Mutating a minibinder against serine acetyltransferase

Target, serine acetyltransferase: MFIHKFSDVHSSKIGKNTRVWQFSVILENAIIGEDCNICAHTLIENDVSIGNRVTIKSGVYIWDGITIEDDVFIGPCVTFTNDKKPKSKKYPEKFSRTIIKKGASIGANATILPGITIGEGAMIGAGSVVTKDVPANITVIGNPAKAVKEK

Starting binder: GSSSSSSEEEAEEKANEVMNNIYADYWDDIQDGKLTKEAKKELIKKAKKAVKAAGGKVQYQLEELEDLLAAQ

Backbone model:
């Protein structure tokens, strides 16, 4: 396990061979599996579960209520949102849960709205805004993201 | 394909391609939850027929579509 000296890591639940790079913040209750790459300038909050062999590129913030399964790739500056109607100092009683299923890939600068499930092996095009659940093995692109033919 | 394992992989790949096309063609209808009960049944029949015609056999993608439509 590698934890860079300029990271701020409070979790003791980080698996073998996982690498955590500079200026990353990992809160106390976060669970991170083995063989992950947690790139620089990331945030991983408490109610977060990350599986094995996950890559999280720089500039990604993983809020409470997000589950990321094994073999997921999250591109740089992907944005997860957790409140459909955000207002300053108005906090919902519960945030919707977001699940990124095994083997899914999320392209750079994509935005994932609250409560979205990204199916196994699904592919989110860079810069997309995902407003609905994405079925397994489906590729979506655009704003709003829609399925595209793979041929 | 001389092996049954290779034939199963080809059938699964063909089913995945067909399902991608179904979702691409009907994305808004499926995702907005505005299909009538009859339209849902016709879409499922169309998907099953298209998967079989392409030589596909992957049951889980059809089941996922069925479950998605049933939850609406």
């Amino acid at each position: 396990m590698f934890i860079h000296k300029f990271s701020d890591v409070h979790s003791s639940k980080i698996g073998k061979n996982t690498r955590v790079w500079q200026f990353s913040v990992i809160l106390e209750n976060a669970i991170i599996g083995e063989d992950c790459n947690i790139c620089a300038h990331t945030l991983i909050e408490n109610d977060v579960s990350i599986g094995n062999r996950v890559t999280i590129k720089s500039g990604v913030y993983i809020w409470d209520g997000i589950t990321i399964e094994d073999d997921v790739f999250i591109g740089p500056c992907v944005t997860f949102t957790n409140d459909k109607k955000p207002k300053s100092k108005k906090y919902p009683e519960k945030f919707s849960r977001t699940i990124i299923k095994k083997g899914a890939s999320i392209g750079a600068n994509a935005t994932i709205l609250p409560g979205i499930t990204i199916g196994e092996g699904a592919m989110i095009g860079a810069g997309s805004v995902v407003t609905k659940d994405v079925p397994a093995n489906i590729t979506v692109i655009g704003n709003p993201a829609k399925a595209v033919k793979e041929k | 394909g001389s092996s049954s394992s290779s034939s199963e992989e080809e059938a699964e790949e063909k089913a995945n391609e067909v399902m991608n096309n179904i979702y691409a063609d009907y994305w808004d209808d499926i995702q907005d939850g505005k299909l009538t009960k009859e339209a849902k049944k016709e879409l499922i029949k169309k998907a099953k027929k298209a998967v079989k015609a392409a030589g596909g056999k992957v049951q889980y993608q059809l089941e996922e579509l069925e479950d998605l439509l049933a939850a609406q």

All structures and effects on binding described here are computed predictions, not laboratory measurements.

1. The first mutant is Tyr23Arg + Asp25Ser, both in binder helix 1. Tyr23 rests on target Pro135 and Ile138, and Asp25 forms a salt bridge with target Lys149. Computed binding goes down sharply, so the starting design stays. The mutant cannot be placed reliably on the target. Losing the aromatic ring, the charge pair or both may be responsible.

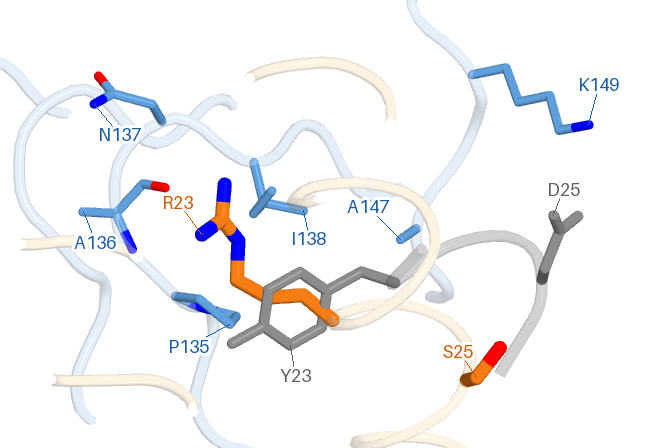
Tyr23Arg + Asp25Ser is overlaid on the earlier pose, with old side chains gray, new ones orange and target residues, including Pro135, Ile138 and Lys149, blue. Throughout, dashed lines are the polar contacts of just the one model drawn; the text follows the consensus of the predictions, so the two can differ.

2. Glu17Ser + Glu64Asp shortens two acidic residues. Glu17 in helix 1 grazes target Lys151, while Glu64 in helix 3 lies against target Pro135 and hydrogen-bonds to the Ala136 backbone. Predicted binding is essentially unchanged, and neither mutation is kept. Ser17 brushes target Glu150, and Asp64 only just reaches target Ala136, suggesting that the fuller Glu64 contacts are dispensable in this design.

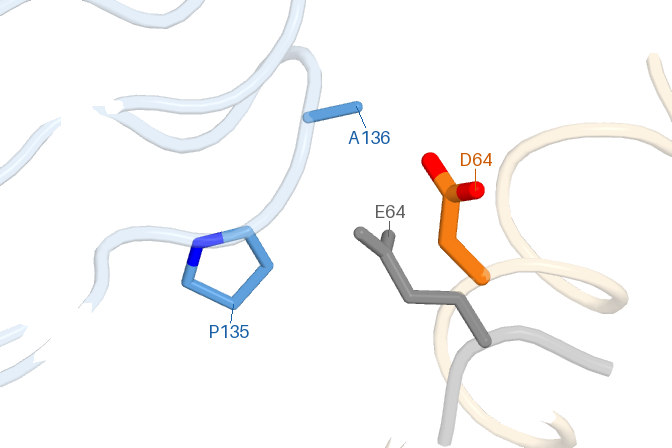
Glu64Asp is shown beside target Pro135 and Ala136.

3. Ala24Arg + Ala53Asp + Glu64Ala spans all three helices. Ala24 sits against target Ala147, Val148 and Lys149, Ala53 has no regular target partner, and Glu64 meets target Pro135 and Ala136. The mutant comes out far behind in the prediction and is dropped. Its position is uncertain. Arginine may be too large for the space at 24, although the other mutations could contribute.

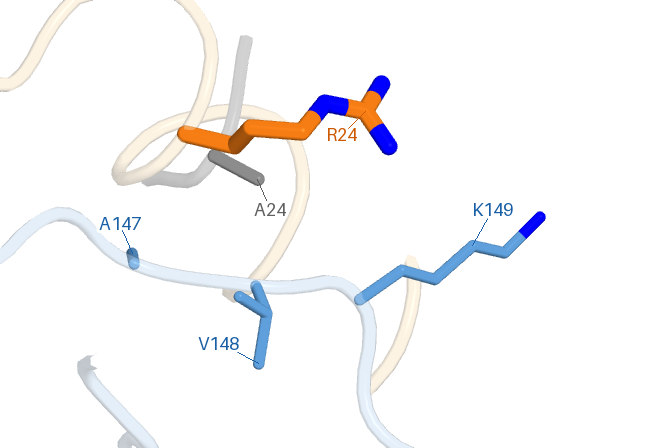
Ala24Arg appears with target Ala147, Val148 and Lys149.

4. Asp29Glu + Gly55Lys alters a helix 1 residue and a loop residue, neither in lasting contact with the target. The pair is predicted to strengthen binding and gives the best design so far. The new side chains also stay off the target, and binder Asn20 loses its contact with target Glu150. The contacts do not explain the gain.

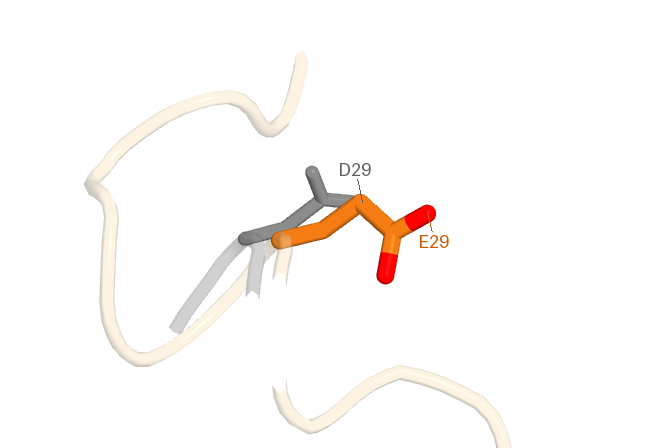
Asp29Glu is shown with no target residue close enough to draw.

5. Asn20Arg + Gln31Lys puts two positive charges on helix 1. Asn20 touches target Ile138, while Gln31 lies against target Lys132 and hydrogen-bonds to the Asp133 backbone. The modelled interface deteriorates severely, and the mutant is discarded. No dependable binding arrangement emerges. Lys31 might be repelled by target Lys132, or Arg20 might crowd its site.

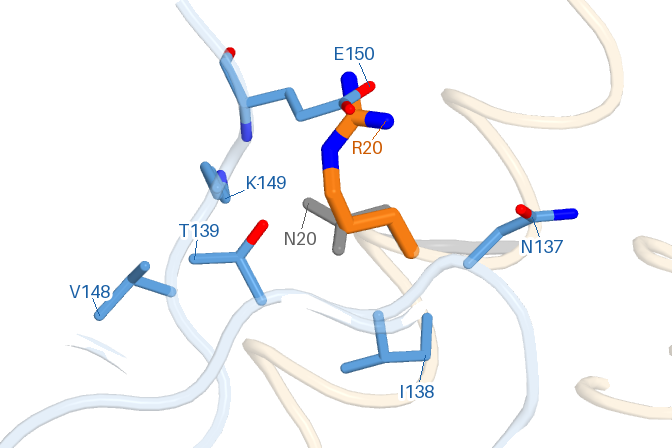
Asn20Arg is overlaid on the earlier pose near target Ile138, Thr139, Val148 and Glu150.

6. Next comes Tyr23His + Trp27Leu + Glu64Arg. All three original residues touch target Pro135, and Trp27 in helix 1 also covers target Val140, Lys146 and Ala147. Computed binding goes down steeply, so none of the mutations is retained. The new contacts cannot be trusted. Smaller side chains at 23 and 27 plausibly cover the nonpolar patch less well, but the charge reversal at 64 may matter too.

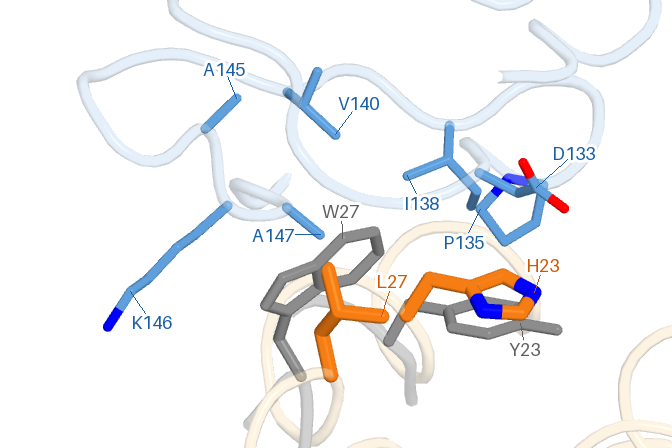
Trp27Leu + Tyr23His is overlaid on the earlier pose beside target Pro135, Ile138, Val140 and Ala147.

7. Tyr23Met + Ala24Phe changes neighbours in helix 1. Tyr23 covers target Pro135 and Ile138, and Ala24 faces target Ala147 through Lys149. This combination is predicted to weaken binding greatly and is set aside. The binder finds no clear placement. A phenyl ring in place of a methyl group could push the helix away, and flexible methionine may be a poor substitute for flat tyrosine.

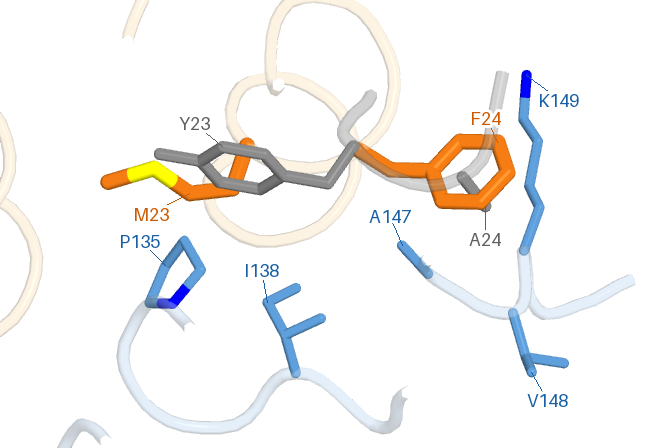
Ala24Phe + Tyr23Met is shown with target Pro135, Ile138 and Ala147 through Lys149.

8. In Ser6Ala + Asn20Gln + Leu35Ala, Asn20 touches target Ile138, whereas Ser6 in helix 1 and Leu35 in a loop make no persistent target contact. The modelled interface improves, making this the best design so far. Gln20 lies against target Ile138, Thr139 and Glu150 and hydrogen-bonds to the backbones of Thr139 and Val148. Binder Asn21 gains a hydrogen bond to the target Glu150 backbone, and binder Asp25 settles against target Lys149. Neither new alanine engages the target. Glutamine's extra methylene probably brings its amide within reach of the backbone, though its contribution is not isolated.

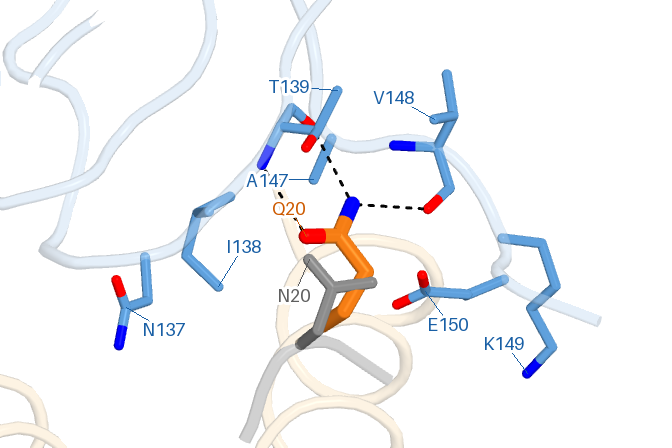
Asn20Gln appears among target Ile138, Thr139, Val148 and Glu150.

9. Glu12Lys + Ala54Ser reverses a charge in helix 1 and adds a hydroxyl in helix 2, at positions without regular target partners. The prediction comes out about level, and the pair is not adopted. Neither new residue engages the target, which is consistent with the lack of effect.

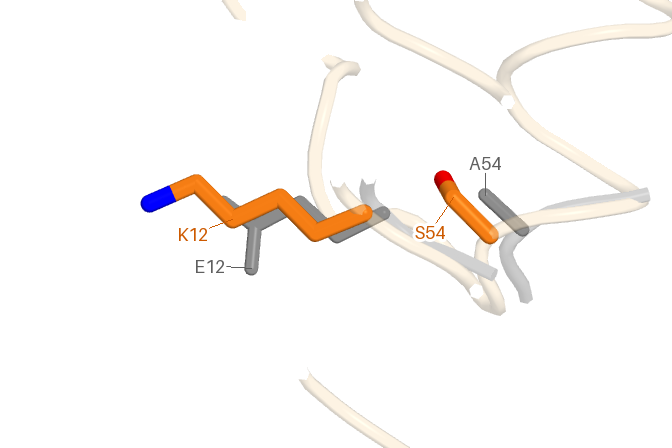
Glu12Lys + Ala54Ser is shown with no target residue in drawing range.

10. Gln31Phe + Tyr60Trp enlarges two side chains. Gln31 hydrogen-bonds to the target Asp133 backbone, while Tyr60 in helix 3 touches target Ala136 and hydrogen-bonds to Asn137. Computed binding goes down, and the mutant is dropped. Phe31 rests on target Lys132, Asp133 and Pro135, and Trp60 still touches target Ala136, but the hydrogen bonds are gone. Added nonpolar contact apparently does not make up for them.

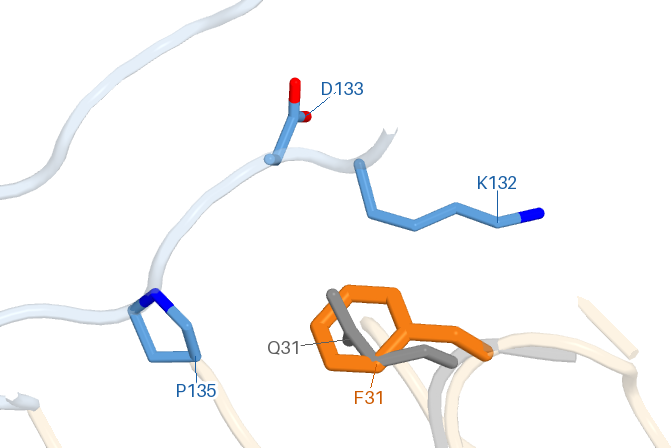
Gln31Phe is shown beside target Lys132, Asp133 and Pro135.

11. Asn21Tyr + Ala24Ser lies in helix 1. Asn21 touches target Lys149 and hydrogen-bonds to the Glu150 backbone, and Ala24 sits against target Ala147 through Lys149. In the prediction this mutant comes out far behind, so it is not kept. Its binding geometry is unresolved. Tyrosine may be unable to reproduce the amide's hydrogen bond, and serine may bury a hydroxyl without a partner.

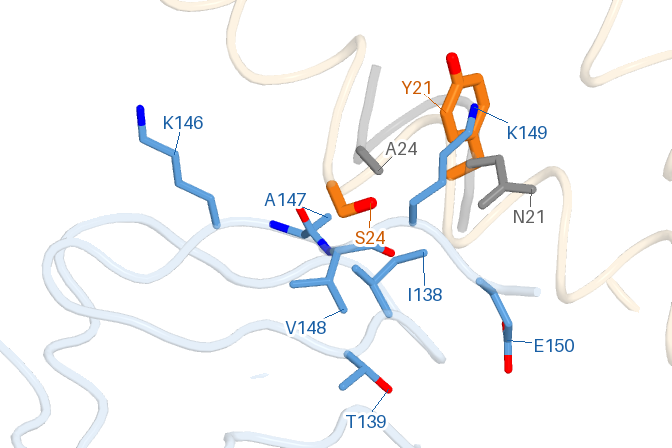
Ala24Ser + Asn21Tyr is overlaid on the earlier pose along target Lys146 through Glu150.

12. Gln31Glu + Gln61Ser replaces glutamines in helices 1 and 3 that hydrogen-bond to the target backbone, at Asp133 and Ala136 respectively. The modelled interface deteriorates greatly, and both glutamines stay. No reliable complex is predicted. Glutamate cannot donate a hydrogen bond to a backbone carbonyl and serine has a much shorter reach, so either could be the cause.

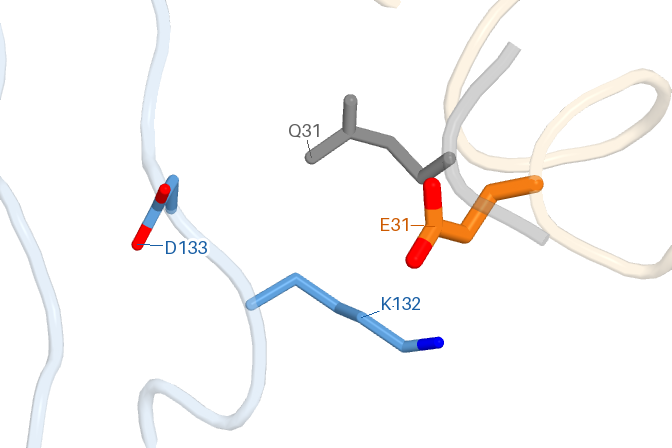
Gln31Glu is overlaid on the earlier pose next to target Lys132 and Asp133.

13. Asp25Asn + Gln61Leu changes the salt-bridge partner of target Lys149 and the amide bonded to the target Ala136 backbone. The pair is predicted to weaken binding and is rejected. Asn25 only grazes Lys149, and Leu61 touches Ala136 without a hydrogen bond. Binder Asn21 also stops resting on Lys149, while binder Asn16 gains a hydrogen bond and closer contact with target Asn137. The lost polar interactions seem to outweigh that gain.

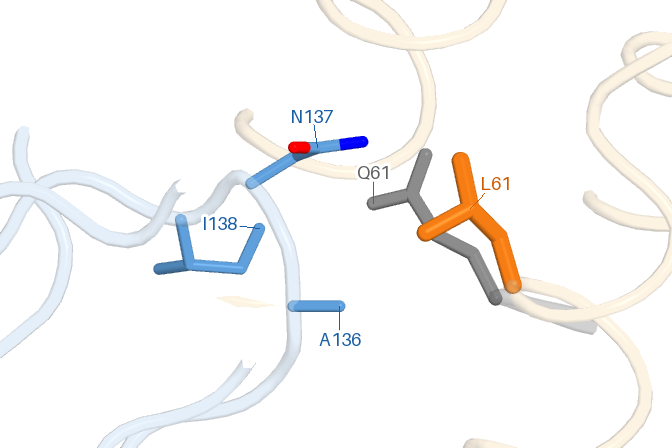
Gln61Leu appears with target Ala136, Asn137 and Ile138.

14. Asn21Phe + Glu64Arg introduces a ring and reverses a charge. Asn21 meets target Lys149 and the Glu150 backbone, and Glu64 meets target Pro135 and the Ala136 backbone. Computed binding goes down by a wide margin, leaving the best design so far unchanged. The placement is too doubtful to read contacts from. Phenylalanine's side chain cannot replace the hydrogen bond at 21, and arginine may fit poorly at 64.

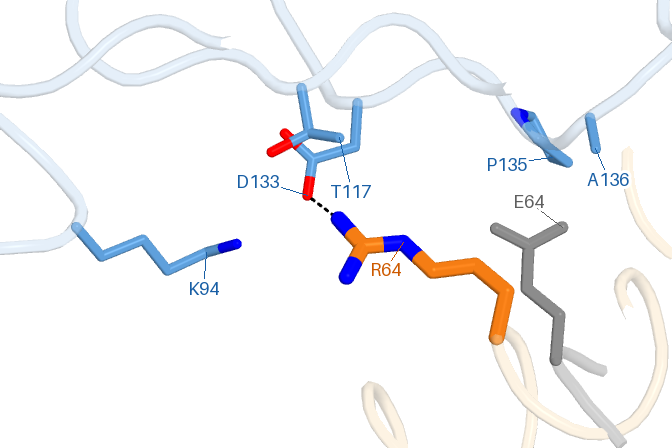
Glu64Arg is shown with target Lys94, Asp133, Pro135 and Ala136.

15. In Gln20Asn + Gln61Ile + Glu64Asp, all three original residues hydrogen-bond to the target backbone: Gln20 at Thr139 and Val148, the others at Ala136. The mutant comes out far behind in the prediction and is discarded. Asn20 keeps the bond to Thr139 but loses that to Val148. Ile61 touches target Ala136 and Asn137 without hydrogen bonding, and Asp64 keeps its bond but leaves target Pro135. Binder Asp25 also sits less closely against target Lys149. Because mutant 2 tolerates Glu64Asp, the mutations at 20 and 61 are the likelier causes.

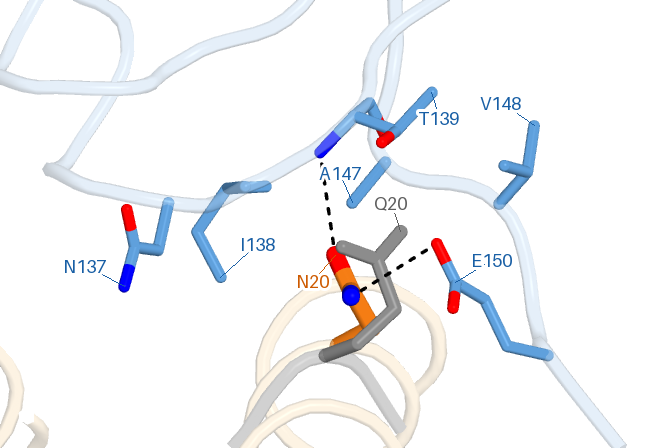
Gln20Asn appears among target Ile138, Thr139, Val148 and Glu150.

16. Tyr23Gln + Ala24Arg puts polar side chains where Tyr23 covers target Pro135 and Ile138 and Ala24 meets target Ala147 through Lys149. It is predicted to weaken binding drastically and is not carried forward. No convincing bound position is found. As in mutants 3 and 7, crowding at 24 is plausible, here alongside the loss of an aromatic ring.

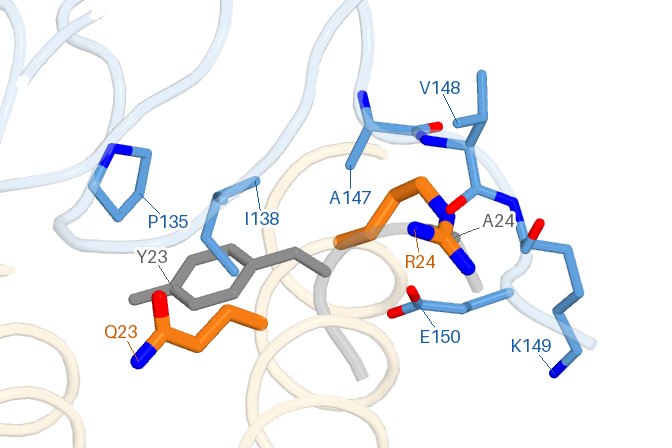
Tyr23Gln + Ala24Arg is overlaid on the earlier pose near target Pro135, Ile138 and Ala147 through Glu150.

17. Asn16Gln + Asn21Lys + Tyr60Glu involves helices 1 and 3. Asn16 brushes target Asn137, Asn21 engages target Lys149 and Glu150, and Tyr60 engages target Ala136 and Asn137. The modelled interface deteriorates sharply, and the mutant is dropped. Gln16 now rests on Asn137 and hydrogen-bonds to its backbone, but Lys21 and Glu60 lose their hold on the target. Binder Gln20 and Asp25 also lose close packing with target Glu150 and Lys149, respectively. Repulsion between binder Lys21 and target Lys149 may add to the cost of removing Tyr60.

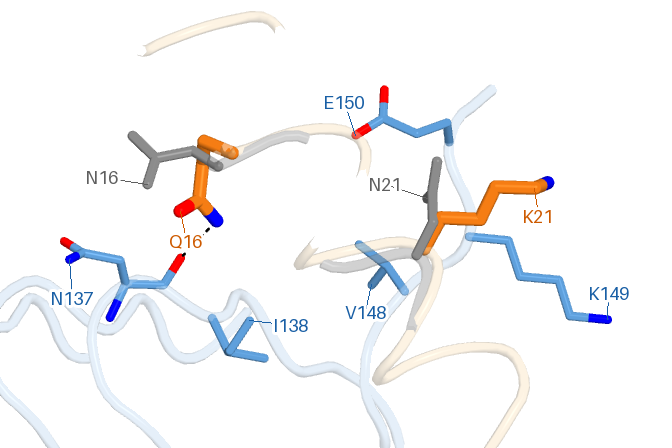
Asn21Lys + Asn16Gln is shown with target Asn137, Lys149 and Glu150.

18. Ala39Val + Ala54Ser changes two helix 2 alanines that make no sustained target contact. Computed binding goes up, and both mutations enter the best design so far. Neither new residue engages the target, so the contacts offer no explanation. Ala54Ser also occurs in the neutral mutant 9, which hints at a role for Val39 without establishing it.

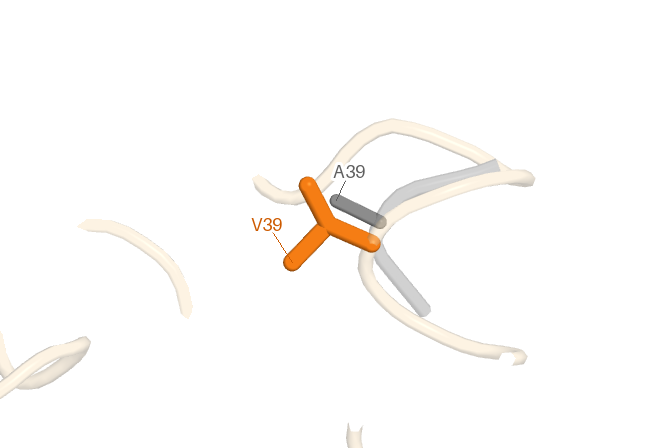
Ala39Val is shown with no target residue near enough to include.

Mutant 18 is the best design overall. It comes out far ahead of the start in the prediction, with a confidently modelled interface, and carries Ser6Ala + Asn20Gln + Asp29Glu + Leu35Ala + Ala39Val + Ala54Ser + Gly55Lys.

Final binder: GSSSSASEEEAEEKANEVMQNIYADYWDEIQDGKATKEVKKELIKKAKKAVKASKGKVQYQLEELEDLLAAQ

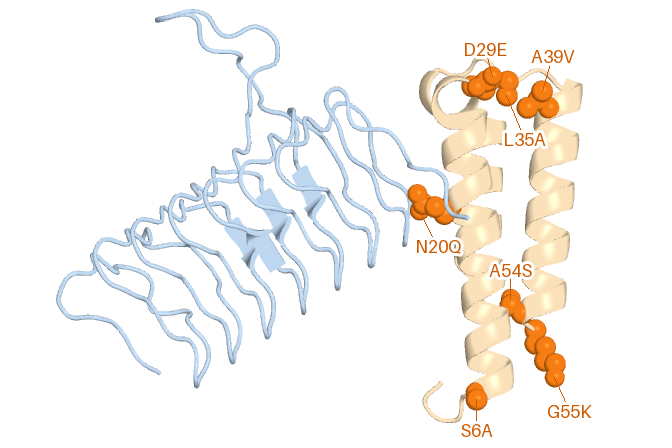
The whole final complex shows the target in pale blue and the binder in pale orange, with side chains that differ from the start as orange spheres.

The predictions favor a binder whose helices 1 and 3 hold the target's loop residues between Lys132 and Glu150. At the centre, they favor aromatic Tyr23 and Trp27 over target Pro135, Ile138, Val140 and Ala147, with small Ala24 against target Ala147 through Lys149. Around these, they favor side chains that hydrogen-bond to the target backbone: Gln20 to Thr139 and Val148, Asn21 to Glu150, Gln31 to Asp133, and Gln61 and Glu64 to Ala136. Binder Tyr60 adds a hydrogen bond to target Asn137, and acidic Asp25, Asp28 and Asp32 pair with target Lys149, Lys146 and Lys132, respectively.

The predictions disfavor mutants that enlarge binder Ala24, replace Tyr23 or Trp27, remove the charge at 25, or exchange the backbone-binding amides for nonpolar or charged groups. Positive residues facing this lysine-rich stretch appear only in mutants that fall far behind. Since every mutant combines mutations, these preferences for individual positions remain inferences. Every predicted gain leaves the aromatic centre, Ala24 and the salt-bridging aspartates in place.